# Reviewing substitutions in a minibinder against a DUF2624 protein

The target was a DUF2624 domain-containing protein from Peribacillus, possibly a single domain of it.

Target sequence: MKLFETIINMKINRMSTDELLSIGGQYGIQISRQQGNQIVQLLRGKNINIFNESERNKLLAQIAQICNPTTAKQVESIFKQLTNT

Starting binder, 92 residues: SPKEAAKRIAKKIRILIFLLGEVVDLVAKGYLTVKELDEIEELFVEYLEEVLEEAKREGQGRGAKILKRLGRIAAKTFEKLRKILEEIERNQ

Co-folded model of the target and the binder:
């Protein structure tokens, strides 16, 4: 749905590190502030469309490198859960 | 089935409420321009009308009433958010 995608992309591409850590904590994902800073830097100014499979998979690969593959899989699971709610 | 349609409509109502809350948050954090808020409002109204038509088509009277009320609440919310953003832009 264009509305959902528009709002989520705007949020993802603009959120702060504190916001990222807070959202991660809500889903049981704990990462360091340094890891969060690196992820936020990947997102800001890039206009990433996380609903595009190629762009999303590239982001997930980068999250796996910054954190670990388990964290990236958890993030993917959250995305699938959110798009099915 | 009417039960499945009710579940589907209820889920879409929850999504609309969630997204309205996210718009409020984006404005509060200074992430939106007036132009972006207007675009979001247009999309919000369009989707709400689609869900309302689905609810009517599927005989979901309760869901349709909730959607109409949500539409009125959303209109007032977008109006308030626009005033906030216009004030911020005027002071820049």
């Amino acid at each position: 749905m264009k509305l959902f995608e528009t709002i989520i992309n705007m949020k993802i591409n603009r959120m702060s590190t504190d916001e990222l850590l807070s959202i991660g904590g809500q889903y049981g994902i704990q990462i360091s502030r340094q890891q969060g800073n690196q992820i936020v830097q990947l997102l800001r100014g890039k206009n990433i469309n996380i609903f595009n499979e190629s762009e999303r998979n590239k982001l997930l690969a980068q999250i796996a490198q910054i954190c670990n593959p388990t964290t990236a899989k958890q993030v993917e699971s959250i995305f699938k859960q959110l798009t099915n709610t | 089935s009417p039960k499945e349609a009710a579940k589907r409509i209820a889920k879409k109502i929850r999504i609309l409420i969630f997204l309205l809350g996210e718009v409020v948050d984006l404005v509060a954090k200074g992430y939106l321009t007036v132009k972006e808020l207007d675009e979001i409002e247009e999309l919000f109204v369009e989707y709400l009308e689609e869900v309302l038509e689905e609810a009517k088509r599927e005989g979901q009277g309760r869901g349709a009433k909730i959607l109409k009320r949500l539409g009125r609440i959303a209109a007032k919310t977008f109006e308030k958010l626009r005033k906030i953003l216009e004030e911020i832009e005027r002071n820049q």

The site lay at the target's N-terminal end, running from Met1 along a helix of mixed hydrophobic and basic residues, through a short loop, to Glu19. The binder faced it with its first two helices and the loop between them. All complexes were modelled, so both structures and binding outcomes are predictions rather than measurements.

Each candidate was built from, and compared with, the best design so far, called the template. All substitutions were in the binder.

## L43E

Leu43, on the binder's second helix, rested against target Lys2, Leu3 and Thr6. Predicted binding by the L43E candidate trailed that of the template. Glutamate kept only the Leu3 contact, and binder Tyr47 lost its own contact with that residue. A carboxylate probably covered this patch less well than leucine's hydrocarbon.

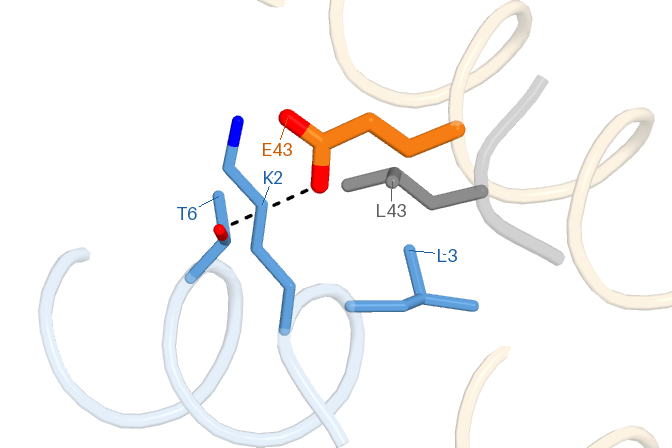
L43E beside target Lys2, Leu3 and Thr6, with the old side chain gray, the new one orange and target residues blue. The close-ups each come from a single predicted structure, whose polar contacts are dashed; only those that persist from model to model count as bonds in the text.

## K11L, D25Y and I40Q

On the first helix, binder Lys11 hydrogen-bonded to the backbone of target Asn84, and Asp25 paired with target Lys11. Ile40, on the second, touched target Ile7 and Met10. This candidate was predicted to bind far more loosely, and no reliable complex emerged. Losing a salt bridge and making a hydrophobic contact polar were both plausible causes.

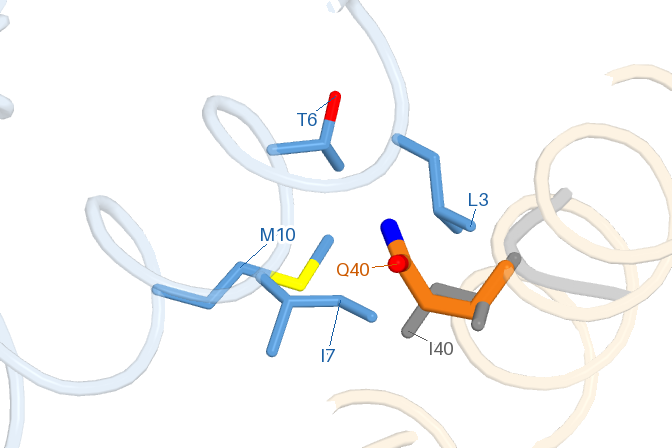
I40Q overlaid on the template's pose, with target Leu3, Thr6, Ile7 and Met10.

## L43F

Phenylalanine replaced the leucine lying against target Lys2, Leu3 and Thr6. The computed consequence was weakened binding. The ring reached the same residues, so the contacts did not explain the loss, though leucine's shape may have fitted better.

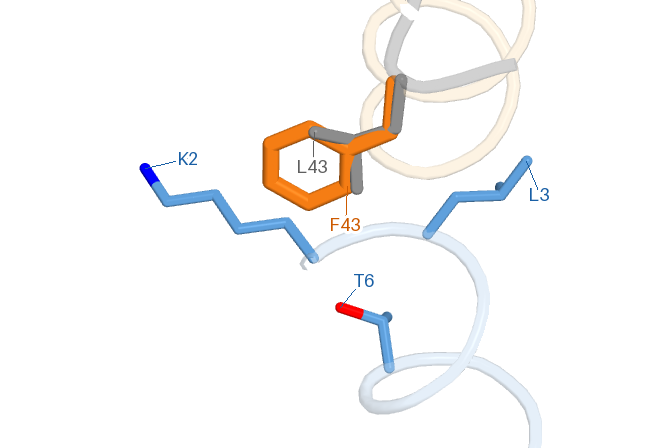
L43F with target Lys2, Leu3 and Thr6.

## Y31Q, V34A and R69E

Tyr31, in the binder's loop, touched target Arg14 and Met15 and made hydrogen bonds with Arg14 involving each residue's backbone. Val34 and Arg69, on the binder's second and third helices, had no lasting target contact. Judged against the template, the trio conferred greatly improved predicted binding, and this candidate became the template.

Gln31 kept the Arg14 interactions but released Met15, while binder Leu26 and Leu32 gained contact with target Met10. A slimmer residue may have let the loop settle closer, although this comparison alone could not apportion credit.

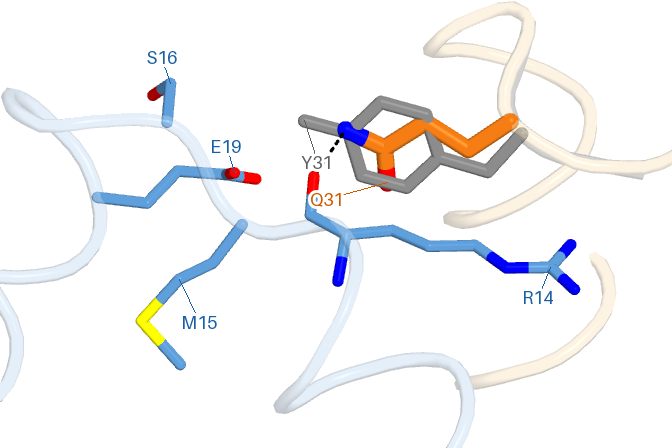
Y31Q with target Arg14, Met15, Ser16 and Glu19.

## I17A, Q31S and E79P

Binder Gln31 engaged target Arg14, whereas Ile17 and Glu79, on the binder's first and third helices, had no regular target partner. The candidate was expected to bind worse. Ser31 retained only its backbone hydrogen bond to Arg14. Serine may have been too short, but a helix-breaking proline or the smaller alanine could also have unsettled the fold.

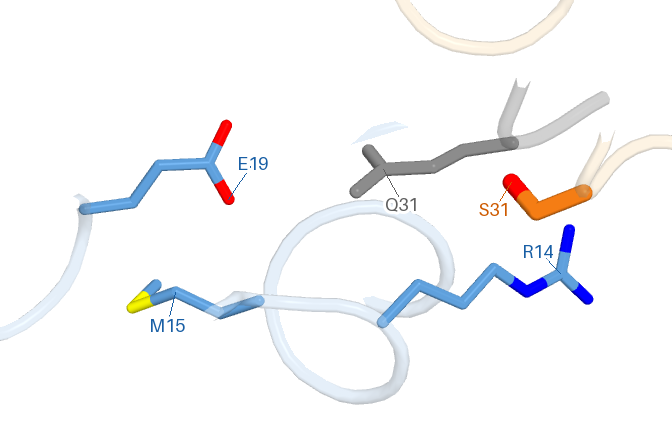
Q31S with target Arg14, Met15 and Glu19.

## Q31Y

Tyrosine returned in place of the glutamine beside target Arg14, with binder Ala34 and Glu69 retained. Modelled binding fell behind that of the template. Tyr31 regained target Met15 and hydrogen-bonded to target Glu19, but binder Leu26 and Leu32 lost target Met10, and Glu22 no longer packed against target Lys11.

This reversal showed that glutamine had contributed to the earlier gain. The ring's extra contacts apparently did not repay the packing lost by its neighbours.

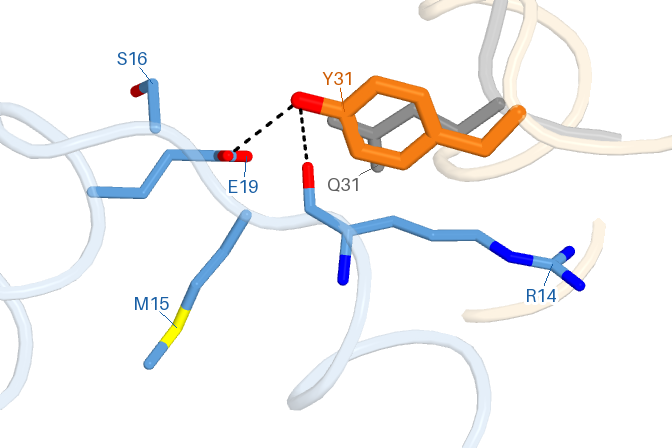
Q31Y with target Arg14, Met15, Ser16 and Glu19.

## L26D, Q31M and I40D

Binder Leu26, on the first helix, touched target Met10 and Lys11, Gln31 held target Arg14, and Ile40 covered target Ile7 and Met10. The prediction was much looser binding, with no dependable arrangement of the two chains. Placing two carboxylates around Met10 was a likely cause, since burying charge is costly, but no substitution was isolated.

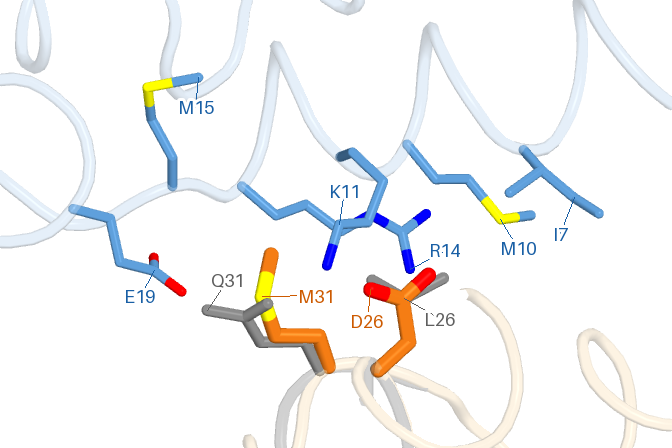
Q31M and L26D overlaid on the template's pose, with target Ile7, Met10, Lys11 and Arg14.

## E36K, I40V and F44A

Along the binder's second helix, Glu36 formed a salt bridge with target Arg14 and touched target Met10, Ile40 met target Ile7 and Met10, and Phe44 met target Leu3. Together the substitutions greatly weakened computed binding. All three positions kept their packing partners, but the salt bridge vanished. Lysine near Arg14 was the clearest suspect, though the smaller hydrophobic residues may have contributed.

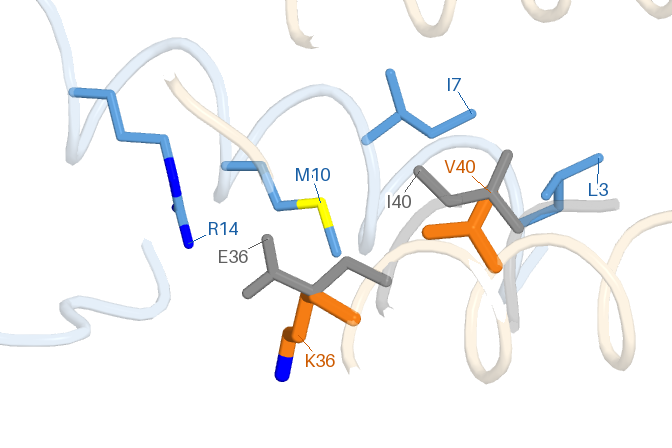
I40V and E36K with target Leu3, Ile7, Met10 and Arg14.

## Q31P

Proline replaced the loop glutamine that hydrogen-bonded to target Arg14. Relative to the template, it conferred sharply diminished predicted binding. Pro31 made no consistent target contact, and binder Leu32 lost target Met10. Proline lacks an amide hydrogen and restricts backbone geometry, either of which could have disrupted the loop's bonding.

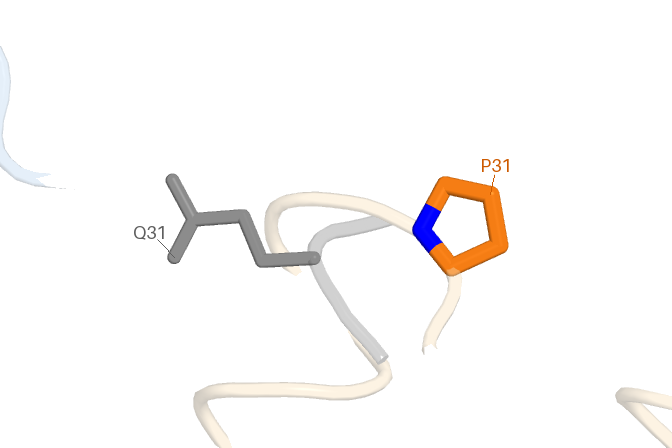
Q31P, with the template overlaid on the candidate's pose and no target residue near enough to draw.

## Q31R

Arginine replaced the same glutamine, which lay against target Arg14. This candidate was expected to bind better, and it became the template. Arg31 preserved the hydrogen bonds and packing with Arg14 and added a salt bridge to target Glu19. Binder Lys29 stopped packing against Glu19 but kept its own salt bridge to it.

The long, flexible, positive side chain probably helped by reaching Glu19 without sacrificing the target Met10 contacts that tyrosine had cost.

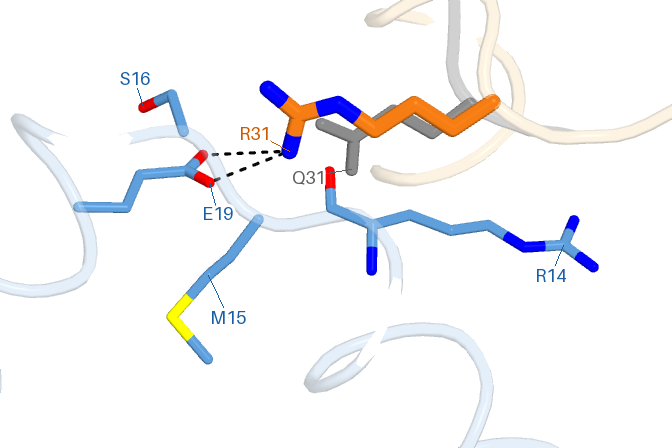
Q31R with target Arg14, Met15, Ser16 and Glu19.

## E36Q

Binder Glu36, which touched target Met10 and paired with target Arg14, became its neutral amide counterpart. Predicted binding trailed far behind the template's. Gln36 still touched Met10 but formed no salt bridge. Because the two side chains are nearly the same size, the result pointed to the negative charge as the important feature.

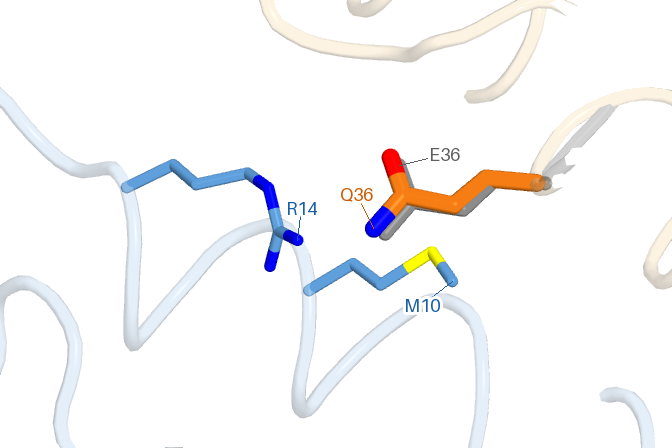
E36Q with target Met10 and Arg14.

## I15F, K29H and L43S

On the binder's first helix, Ile15 only grazed target Met1 and Phe4, and Lys29 paired with target Glu19. Leu43 covered target Lys2, Leu3 and Thr6. The candidate was modelled as binding much more loosely and could not be placed reliably. Serine at the already sensitive position 43 was a plausible cause, as was losing lysine's charge.

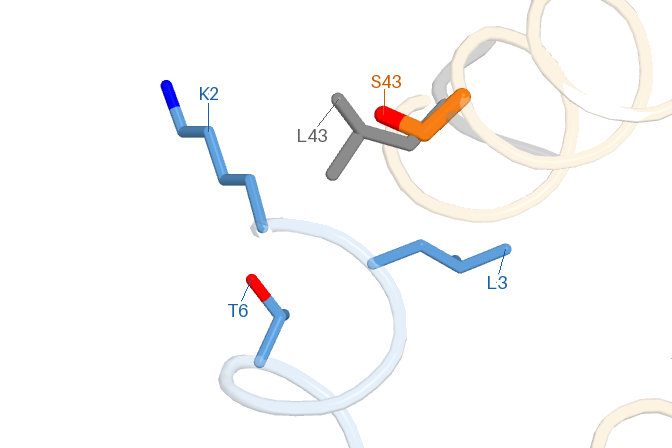
L43S with target Lys2, Leu3 and Thr6.

## E22M

Glu22, on the binder's first helix, lay against target Lys11 and formed a salt bridge with it. The predicted consequence of methionine was greatly weakened binding. Met22 touched target Ile7, Ile8 and Lys11, yet this broader hydrophobic contact apparently could not replace the charge pair.

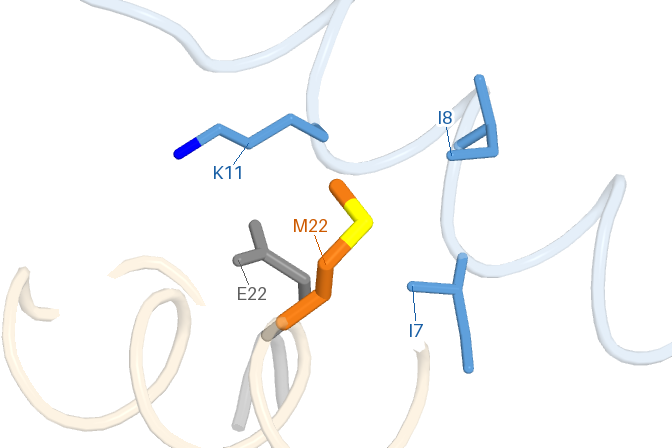
E22M with target Ile7, Ile8 and Lys11.

## L19F

Binder Leu19, on the first helix, nestled among target Leu3, Phe4 and Ile7. Against the template, phenylalanine conferred diminished computed binding. The ring kept Phe4 and Ile7 but traded Leu3 for target Ile8, suggesting that it sat less well in this hydrophobic cluster.

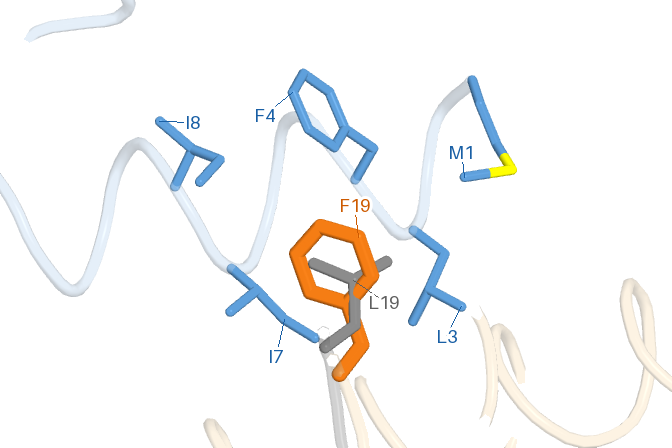
L19F with target Met1, Leu3, Phe4, Ile7 and Ile8.

## I17V

Binder Ile17, which had no persistent target contact, was shortened to valine. The candidate was expected to bind about equally, and the template was kept. Val17 also stayed clear of the target, consistent with a conservative change outside the interface.

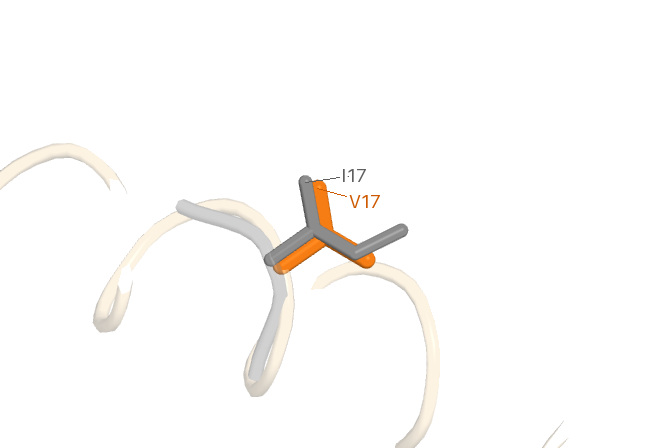
I17V, with no target residue near enough to draw.

## R31M

Methionine replaced the loop arginine that engaged target Arg14 and Glu19. Modelled binding fell far short of the template's. Met31 kept its packing and its own backbone hydrogen bond with Arg14, but lost the bond to that residue's backbone and the Glu19 salt bridge. Length without a polar tip seemed insufficient.

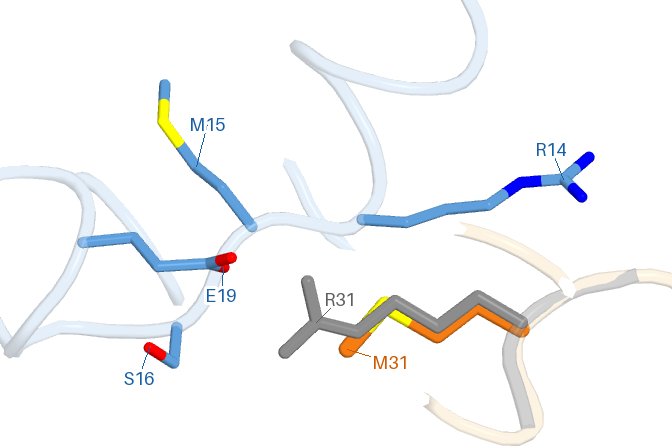
R31M with target Arg14, Met15, Ser16 and Glu19.

## L19K

Lysine replaced the binder leucine amid target Leu3, Phe4 and Ile7. The candidate was predicted to bind far more loosely, and no trustworthy complex was obtained. This nonpolar cluster probably offered nothing to compensate for stripping water from a charged amine.

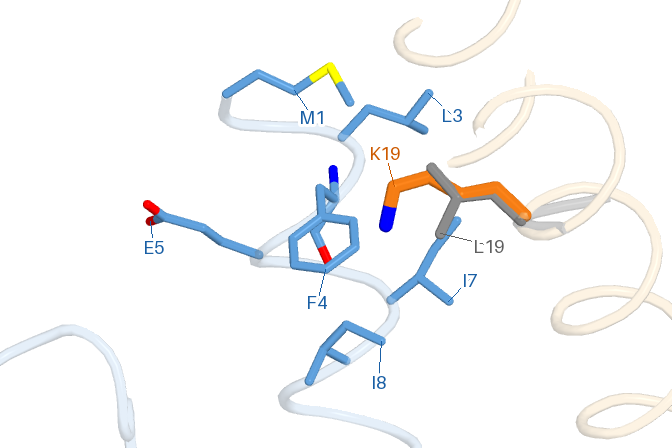
L19K overlaid on the template's pose, with target Leu3, Phe4, Ile7 and their neighbours.

## F44K

Binder Phe44, on the second helix, touched target Leu3. Substituting lysine preserved predicted binding, and the template stayed unchanged. Lys44 still reached Leu3, perhaps using its hydrocarbon stem while leaving its charge in water. An aromatic ring appeared unnecessary here.

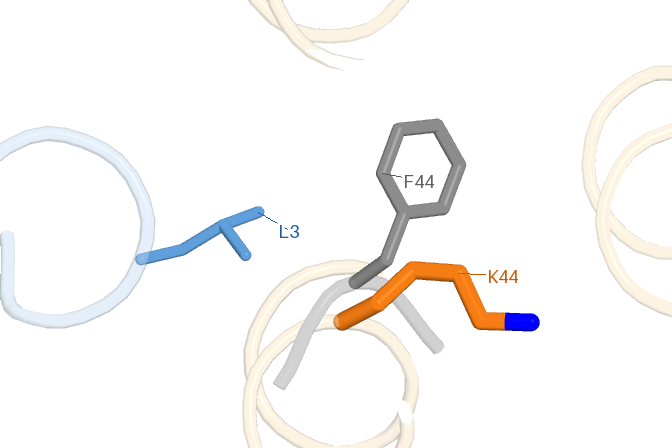
F44K with target Leu3.

## L26Y, E36Y and L43V

Binder Leu26 touched target Met10 and Lys11, Glu36 paired with target Arg14, and Leu43 met target Lys2, Leu3 and Thr6. Compared with the template, these substitutions greatly diminished expected binding and left the binder's placement uncertain. Losing Glu36's charge may have sufficed, given E36Q, though the leucine replacements could have added to the damage.

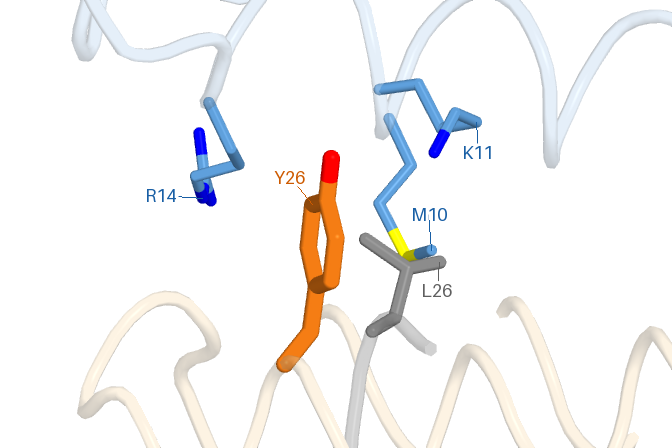
L26Y with target Met10, Lys11 and Arg14.

## The resulting design: Y31R, V34A and R69E

The best design was the Q31R candidate, which also carried V34A and R69E. Its modelled interface was well defined, and its predicted binding was far better than the starting binder's.

Final sequence: SPKEAAKRIAKKIRILIFLLGEVVDLVAKGRLTAKELDEIEELFVEYLEEVLEEAKREGQGRGAKILKELGRIAAKTFEKLRKILEEIERNQ

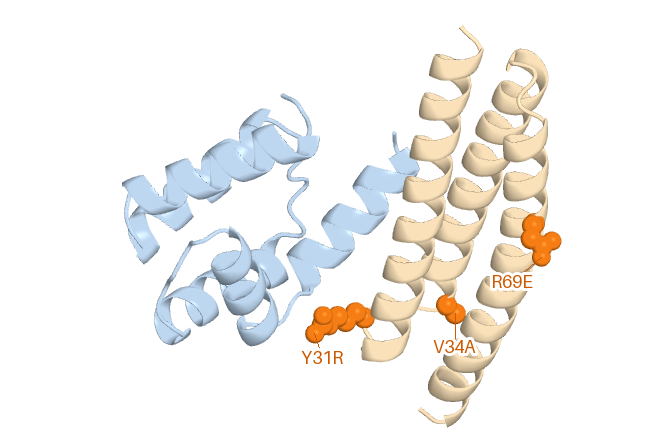
The final complex, with the target pale blue, the binder pale orange and side chains differing from the start as orange spheres.

## What this target wants

The predictions favored aliphatic side chains along the target's hydrophobic stripe of Leu3, Phe4, Ile7 and Met10. Leucine outperformed both phenylalanine and a charged residue at binder positions 19 and 43. Binder Val23, Leu26, Leu32, Ile40 and Tyr47 extended this surface, though none was tested alone.

They also favored complementary charges: binder Glu22 against target Lys11, Glu36 against target Arg14, and Arg31 reaching target Glu19 while hydrogen-bonding to Arg14. Binder Asp25 and Lys29 added salt bridges whose value was not isolated. Binder position 44 tolerated lysine, and position 17 valine.

The models disfavored neutralizing Glu22 or Glu36, putting charge at positions 19 or 43, and placing proline, methionine or tyrosine at position 31. Extra contacts did not improve predicted binding when they came at the expense of a salt bridge or the packing around target Met10.